# Nanobody designs against a Micromonosporaceae acetyltransferase

The target is an acetyltransferase (GNAT) family protein from Micromonosporaceae.

Target sequence: MHVDVEKVLTGTRREEAWHLYTTAFEELRYAAVQRHLMHRGEFDEVLADDRVEKYVSLTSDGRLAGLSTFTNDLDAMPLISPDYFAHRWPDRYAERRIWYLGFVAIAADQRRSGVFEALIEKMWRVVRANAGIAALDLCARNESRQLDAAITRTLTALTPDVVATRLDTQAFWSWELPTAS

Starting nanobody, numbered sequentially along the chain: EVQLVESGGGVVQPGGSLRLSCAASGFDFEYVNMYWYRQAAGIERELIASITNTGTAYYVDSVKGRFTISRDNSENTMYLQMNSLRAEDTGLYYCAKPNPDGAGPSRYLSEGSLVWGQGTLVTVSS

Folding the sequences together gives this model.
Amino acid sequence: MHVDVEKVLTGTRREEAWHLYTTAFEELRYAAVQRHLMHRGEFDEVLADDRVEKYVSLTSDGRLAGLSTFTNDLDAMPLISPDYFAHRWPDRYAERRIWYLGFVAIAADQRRSGVFEALIEKMWRVVRANAGIAALDLCARNESRQLDAAITRTLTALTPDVVATRLDTQAFWSWELPTAS
Amino acid sequence: EVQLVESGGGVVQPGGSLRLSCAASGFDFEYVNMYWYRQAAGIERELIASITNTGTAYYVDSVKGRFTISRDNSENTMYLQMNSLRAEDTGLYYCAKPNPDGAGPSRYLSEGSLVWGQGTLVTVSS
């Protein structure tokens, strides 16, 4: 399983990436309160942003099998707080040794092919080489499906003494007037 | 064996230029953030410039615009081009990298988190 790392995606690869992304995350439109799906313009900006690396896995016939985004410039992640990381790990933050994973999208026909593990392994190699930290966010649905445990198993196989920590949560609430009974 | 060997230090007049090199071996250089620190007499080492594994450079304000950090992954070498040197730039200059084995029982401590070269002396004097 081969993974290429690119700073910018353009042309037909950009179009293919958009299709993979929207198809992979379509379910979350209805399963999560927080909007995880970027609008096309936002997605294009991420693909053009050379602070955000694109990890690309292709099938043998050259189609996108998987795509992830990864950055150690936390200012490139508009919805997280770099100050949180700067406060908690000041030296690693100052030394650019904190990575954030924006998303991982796997083609439906590749979900049991090892593409996910290959993407995680390639990204982790950089983090390990720098004695760094990798972080991401998971919605409640992905936690209930134990995606955090799957990532931890993959990383533990690569680095047996890795420490997994749940950093934060967000609760969404509603208050509703009853309908007439 | 991990080695970091600095070179290029010397004596230079104010306003002059020097180029420092850090030759690296024993690790996969292209994956690793690299740093330049300097130490003036009686002062702790201070980070002055960093270059990420992907080539993005960052500087402290006191050297921004005068110093340029760069890397050549095919030669496993990092550089620091120092222009418009001032007397306060005098000191020992160290290259450094993260220590991947520093993630042991003291993971929450930054102490011992870096691997250092031996340093190269830069003296700016008239």

All structures and binding outcomes here come from computed predictions, not from measurements.

1. The first design combines Y31D, N33Q and T52W, and predicted affinity falls far below that of the starting nanobody. Originally, binder Y31 lies against target R125 and V126, binder N33 hydrogen-bonds to the backbone of target E95 and R96, and binder T52 rests on target R96. The edited nanobody cannot be placed reliably, so no single edit can be blamed. The starting design remains the current lead.

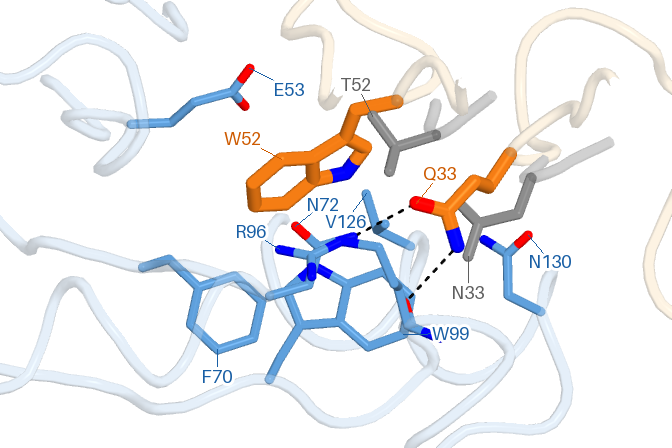
N33Q and T52W near target R96, W99 and N130, with old side chains in gray, new ones in orange and target residues in blue. These views use one predicted model apiece and draw its polar contacts as dashes; the text goes by what most predictions agree on, which may be fewer bonds.

2. Due to Y31D, N53D and D101G, the modelled interaction is severely undermined. In the current lead, binder N53 just grazes target E53, N72, W99 and V126, and binder D101 has no lasting contact. Losing the ring at binder position 31 could cost packing, and an aspartate near target E53 could be repelled, but there is no dependable bound structure to confirm either idea. The edits are dropped.

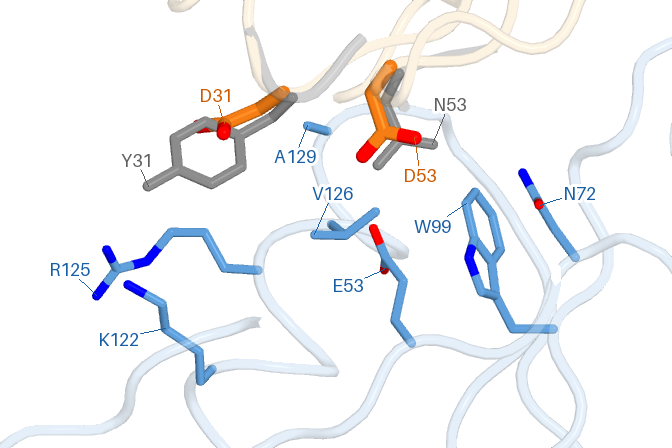
Y31D and N53D laid onto the earlier design's pose, near target E53, R125 and V126.

3. The predicted effect of N33E, Y35N and N99I on binding is strongly unfavorable. Binder Y35 normally leans on target E95 and hydrogen-bonds to its backbone, while binder N99 only brushes target A131. Asparagine may be too short to stand in for the tyrosine, and binder E33 would put negative charge near target E95. No convincing complex emerges, and the current lead stands.

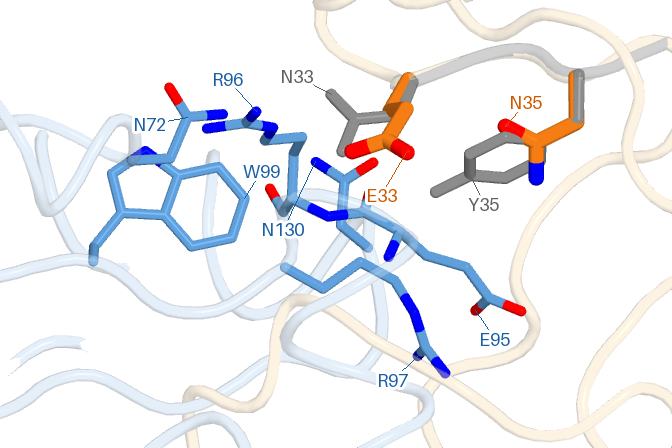
N33E and Y35N laid onto the earlier design's pose, near target E95, R96 and R97.

4. With N33L alone, predicted binding improves. This CDR1 residue gives up its hydrogen bonds to the backbone of target E95 and R96 and settles against target R97, W99 and N130, keeping its own backbone bond to N130. Leucine probably suits the tryptophan ring and the aliphatic stem of the arginine better than an amide does. Elsewhere, binder Y37 loses its hydrogen bond to target E95, while binder G104 and S106 gain bonds to target R92, and binder R107 to the backbone of target H87. This design becomes the current lead.

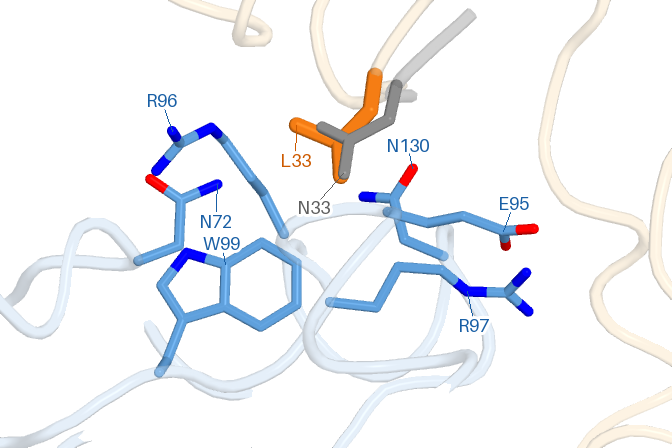
N33L among target E95, R96, R97, W99 and N130.

5. With V32I, A57P and S106H, the nanobody likely ranks above the current lead as a binder. In CDR1, V32 only skimmed target A129 and N130, whereas the larger isoleucine packs against A129. Neither P57 nor H106 of the binder holds a steady contact, and the bonds to target R92 and D73 disappear. Meanwhile binder N53 settles on target V126, and binder S113 hydrogen-bonds to target E95. The added packing is a plausible cause, though no edit is isolated. All three are carried forward.

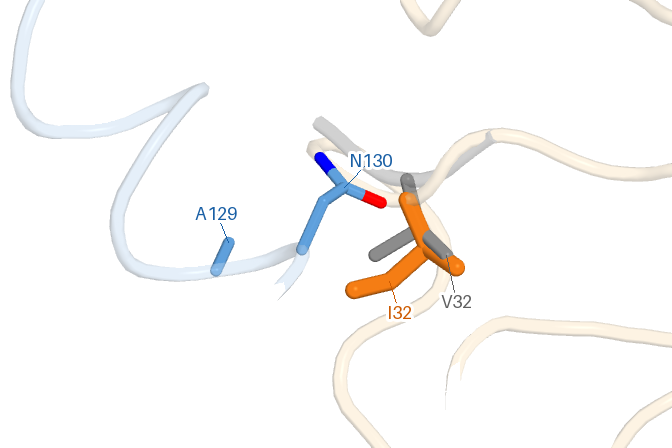
V32I beside target A129 and N130.

6. A103G leaves predicted affinity for the target about where it was. This CDR3 position makes no lasting contact as either alanine or glycine, so removing the methyl group presumably takes nothing from the interface. The current lead is unchanged.

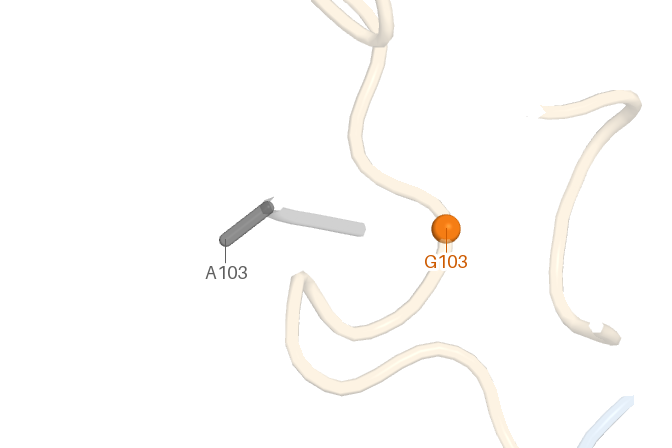
A103G, with the old binder laid onto the new pose and no target residue close enough to draw.

7. Due to L114F, the modelled interaction is weakened. Phenylalanine lies against target E95 just as leucine did, but its CDR3 neighbor S113 loses both its hydrogen bond to target E95 and its backbone bond to target R97. The bulkier ring may nudge this stretch of the loop out of position. The current lead keeps leucine.

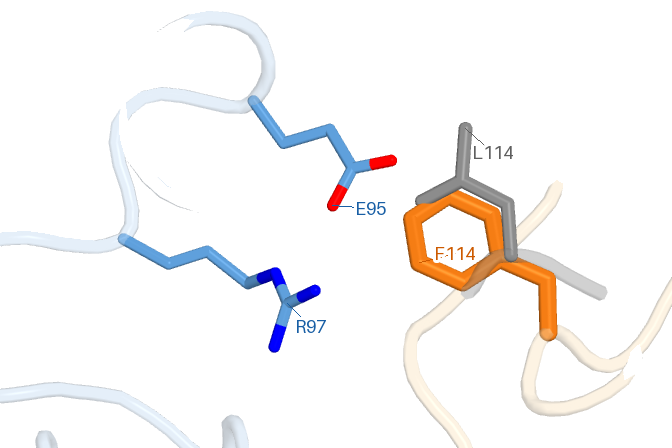
L114F beside target E95 and R97.

8. For L114I, the computed effect on binding is essentially neutral. Isoleucine also rests on target E95. Binder S113 again loses its backbone bond to target R97 but this time keeps its bond to target E95, and binder T52 and T56 gain hydrogen bonds to target E53. An aliphatic side chain of leucine's size seems easier to accommodate here than a ring. The edit is not kept.

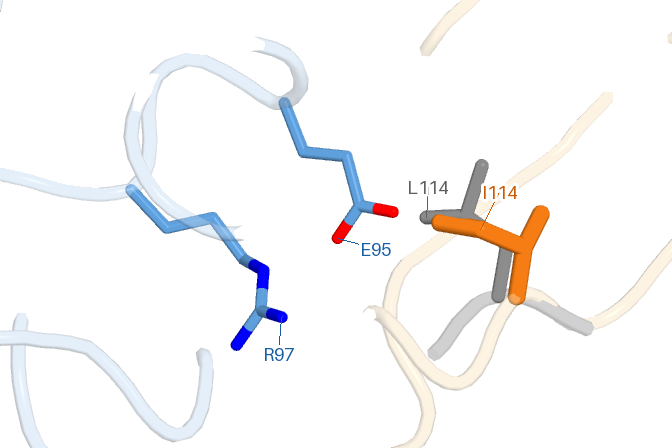
L114I beside target E95 and R97.

9. With L33H, predicted binding weakens sharply. Leucine fits against target R97, W99 and N130, whereas the histidine design finds no well-defined place on the target. Since the polar but smaller asparagine did support a complex, the trouble may be the size and rigid shape of the imidazole more than its polarity. Leucine stays.

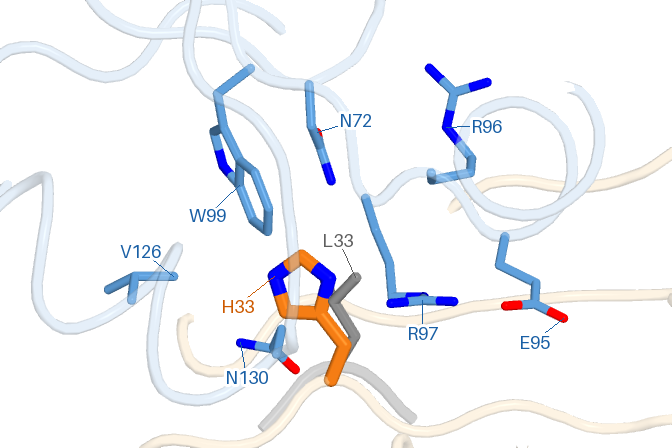
L33H among target R97, W99 and N130.

10. With L33I, T56I and A103G, the design is expected to bind about as well as the current lead. Binder I33 retains the contacts with target W99 and N130 but loses R97, and binder S113 loses its backbone bond to that same arginine. In CDR2, T56 only grazed target K7, D50, R51 and E53, while I56 packs against K7 and E53. Binder G103 has no steady partner. A gain and a loss may be cancelling, and the design is not adopted.

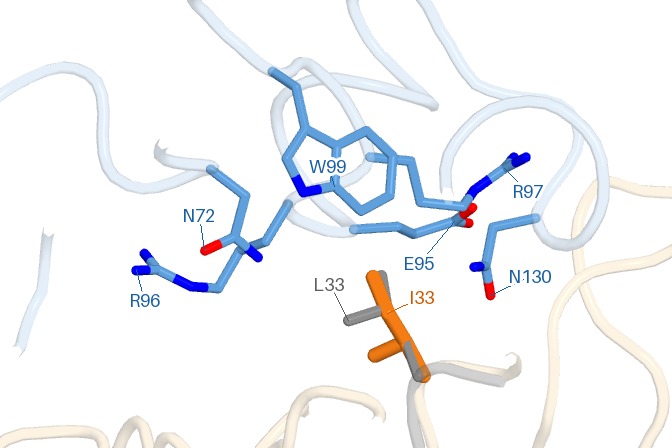
L33I among target R97, W99 and N130.

11. T56I, A103G and Y108P together improve predicted affinity for the target. Binder I56 now lies against target K7, D50, R51 and E53, probably using the carbon portions of these charged side chains. Binder positions 103 and 108 make no lasting contact before or after. Compared with design 10, this one keeps L33 and adds a proline that may stiffen CDR3, so the gain cannot be assigned to I56 alone. All three edits enter the current lead.

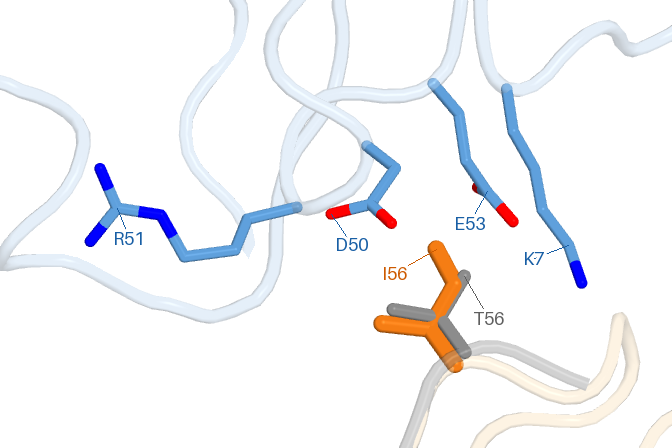
T56I beside target K7, D50, R51 and E53.

12. Due to N53I, G55L and I56G, all in CDR2, the predicted interaction is undermined. Binder I53 loses the asparagine's contact with target V126, and binder G56 only skims target K7 and D50. Binder L55 makes little more than glancing contact, so it apparently cannot replace the missing isoleucine. Binder T54 also loses its backbone bond to target K7. New packing of binder L47 on target R96 and binder T54 on target V5 does not make up the difference, and the edits are discarded.

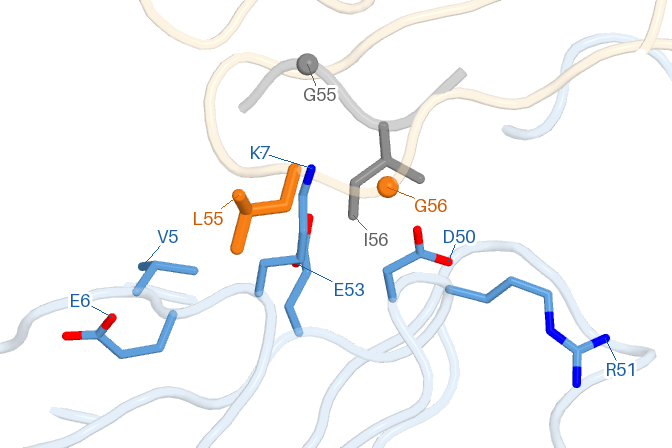
I56G and G55L near target K7, D50, R51 and E53.

13. The computed effect of I56D, P100H and S113N on binding is heavily unfavorable. Binder D56 gives up the isoleucine's packing, perhaps because target D50 and E53 repel it. Binder N113 loses the serine's hydrogen bonds to target E95 and R97. Binder H100 does reach target A129 and the backbone of target R128, where proline barely met the surface, but binder L33 shifts from target R97 to R96 and binder N53 leaves target V126. The losses appear to dominate, and the current lead stands.

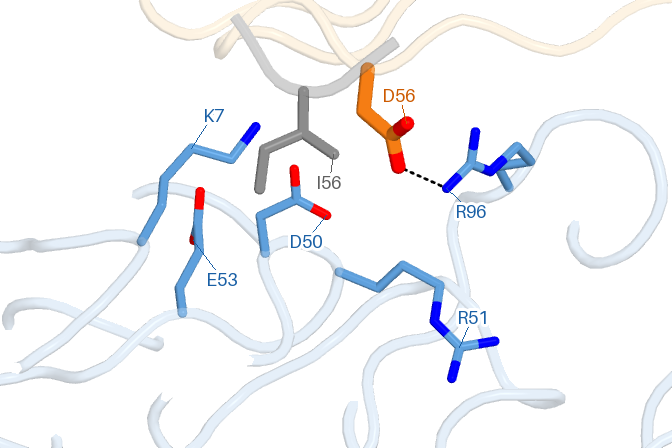
I56D near target K7, D50, E53 and R96.

14. With I32V, I56R and P98I, predicted binding weakens. Binder R56 forms a salt bridge with target D50, but it also sits against the like-charged target R51 and lacks the isoleucine's broader packing. Binder V32 retreats to a light touch on target A129, while binder I98 covers target R97 and N130 as proline did. Binder S113 loses its hydrogen bonds, and binder L33 again slips from target R97 to R96. Any of these losses could outweigh the salt bridge. None of the edits is kept.

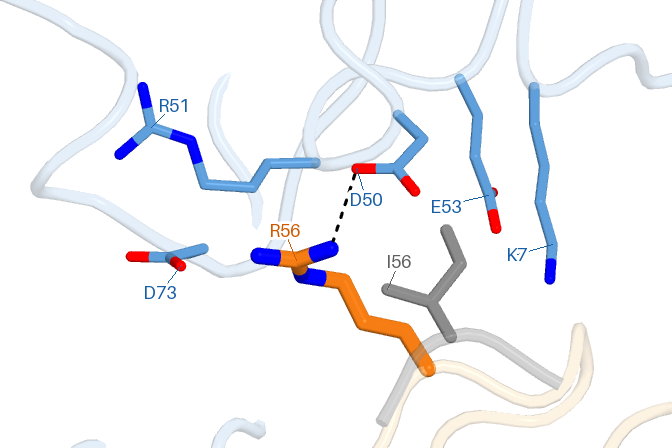
I56R near target K7, D50, R51 and E53.

15. With N53Y, T54E and P98I, the nanobody likely ranks far below the current lead as a binder. Binder Y53 loses contact with target V126. Binder E54 trades the threonine's hydrogen bonds to target K7 and E53 for packing on target V5 and E53, which puts two acids together. Binder I98 preserves the proline's contacts, yet binder L33 and S113 lose their hold on target R97, as in design 14. The CDR2 edits are plausible culprits, but P98I is not cleared. The current lead is retained.

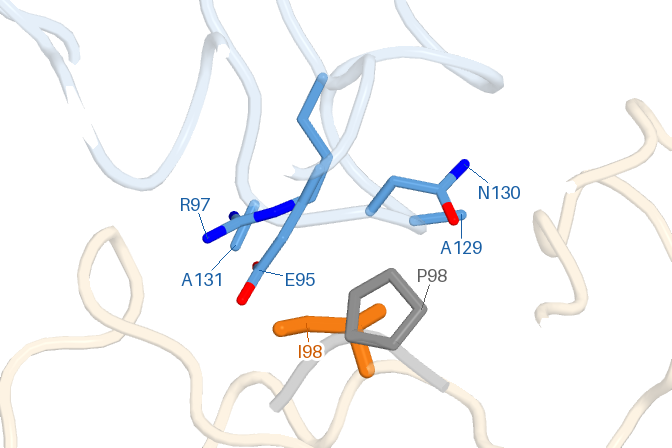
P98I near target R97, N130 and A131.

16. L33W, Y35K and I56K greatly weaken predicted affinity for the target. Tryptophan may be too large for the leucine's place against target R97, W99 and N130. Binder K35 removes the ring that lay on target E95, and binder K56 would bring positive charge near target K7 and R51. With no trustworthy bound arrangement, these explanations remain inferences, and the edits are dropped.

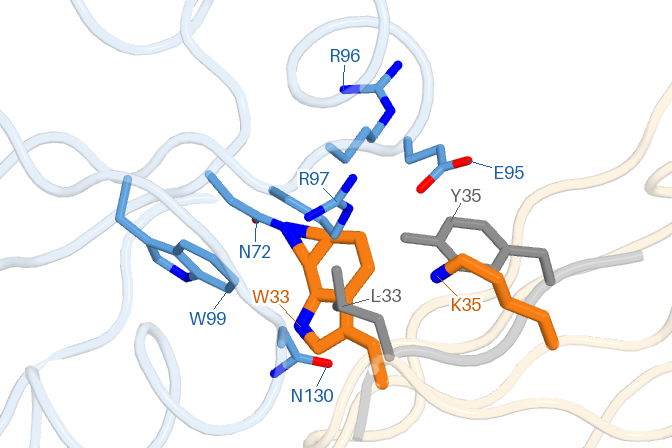
L33W and Y35K near target E95, R97, W99 and N130.

The best design overall is design 11, which carries V32I, N33L, T56I, A57P, A103G, S106H and Y108P. It is predicted to bind far better than the starting nanobody, and its interface is modelled with confidence.

Final sequence: EVQLVESGGGVVQPGGSLRLSCAASGFDFEYILMYWYRQAAGIERELIASITNTGIPYYVDSVKGRFTISRDNSENTMYLQMNSLRAEDTGLYYCAKPNPDGGGPHRPLSEGSLVWGQGTLVTVSS

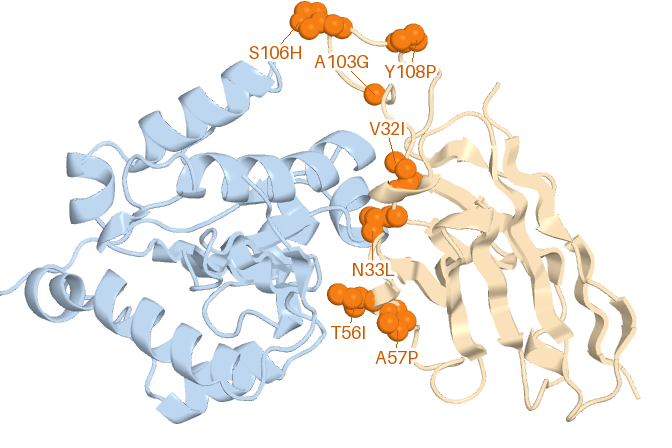
The whole final complex, with the target in pale blue, the binder in pale orange and side chains that differ from the start as orange spheres.

The predictions favor a medium-sized aliphatic side chain at binder position 33, preferably leucine, against target R97, W99 and N130. This is the only gain traced to a single edit. Isoleucines at binder position 32, on target A129, and position 56, across target K7, D50, R51 and E53, also appear favorable, though each arrived with other edits.

Around these, the favored interface keeps binder Y31 on target R125, binder Y58 on target R96 and binder P98 on target R97 and N130. Target E95 is held by the binder's aromatic Y35, small hydrogen-bonding S113 and a leucine or isoleucine at 114. In CDR2, compact polar residues serve well, with N53 on target V126 and T54 hydrogen-bonded to target K7 and E53.

The predictions argue directly against histidine at binder position 33 and phenylalanine at 114. More tentatively, because the edits came in groups, they disfavor aspartate at 31, glutamine, glutamate or tryptophan at 33, loss of the tyrosine at 35, acids at 53 or 54, and glycine or a charged residue at 56. Charged as this target surface is, the models favor snug aliphatic packing that leaves the hydrogen bonds of binder T54 and S113 in place.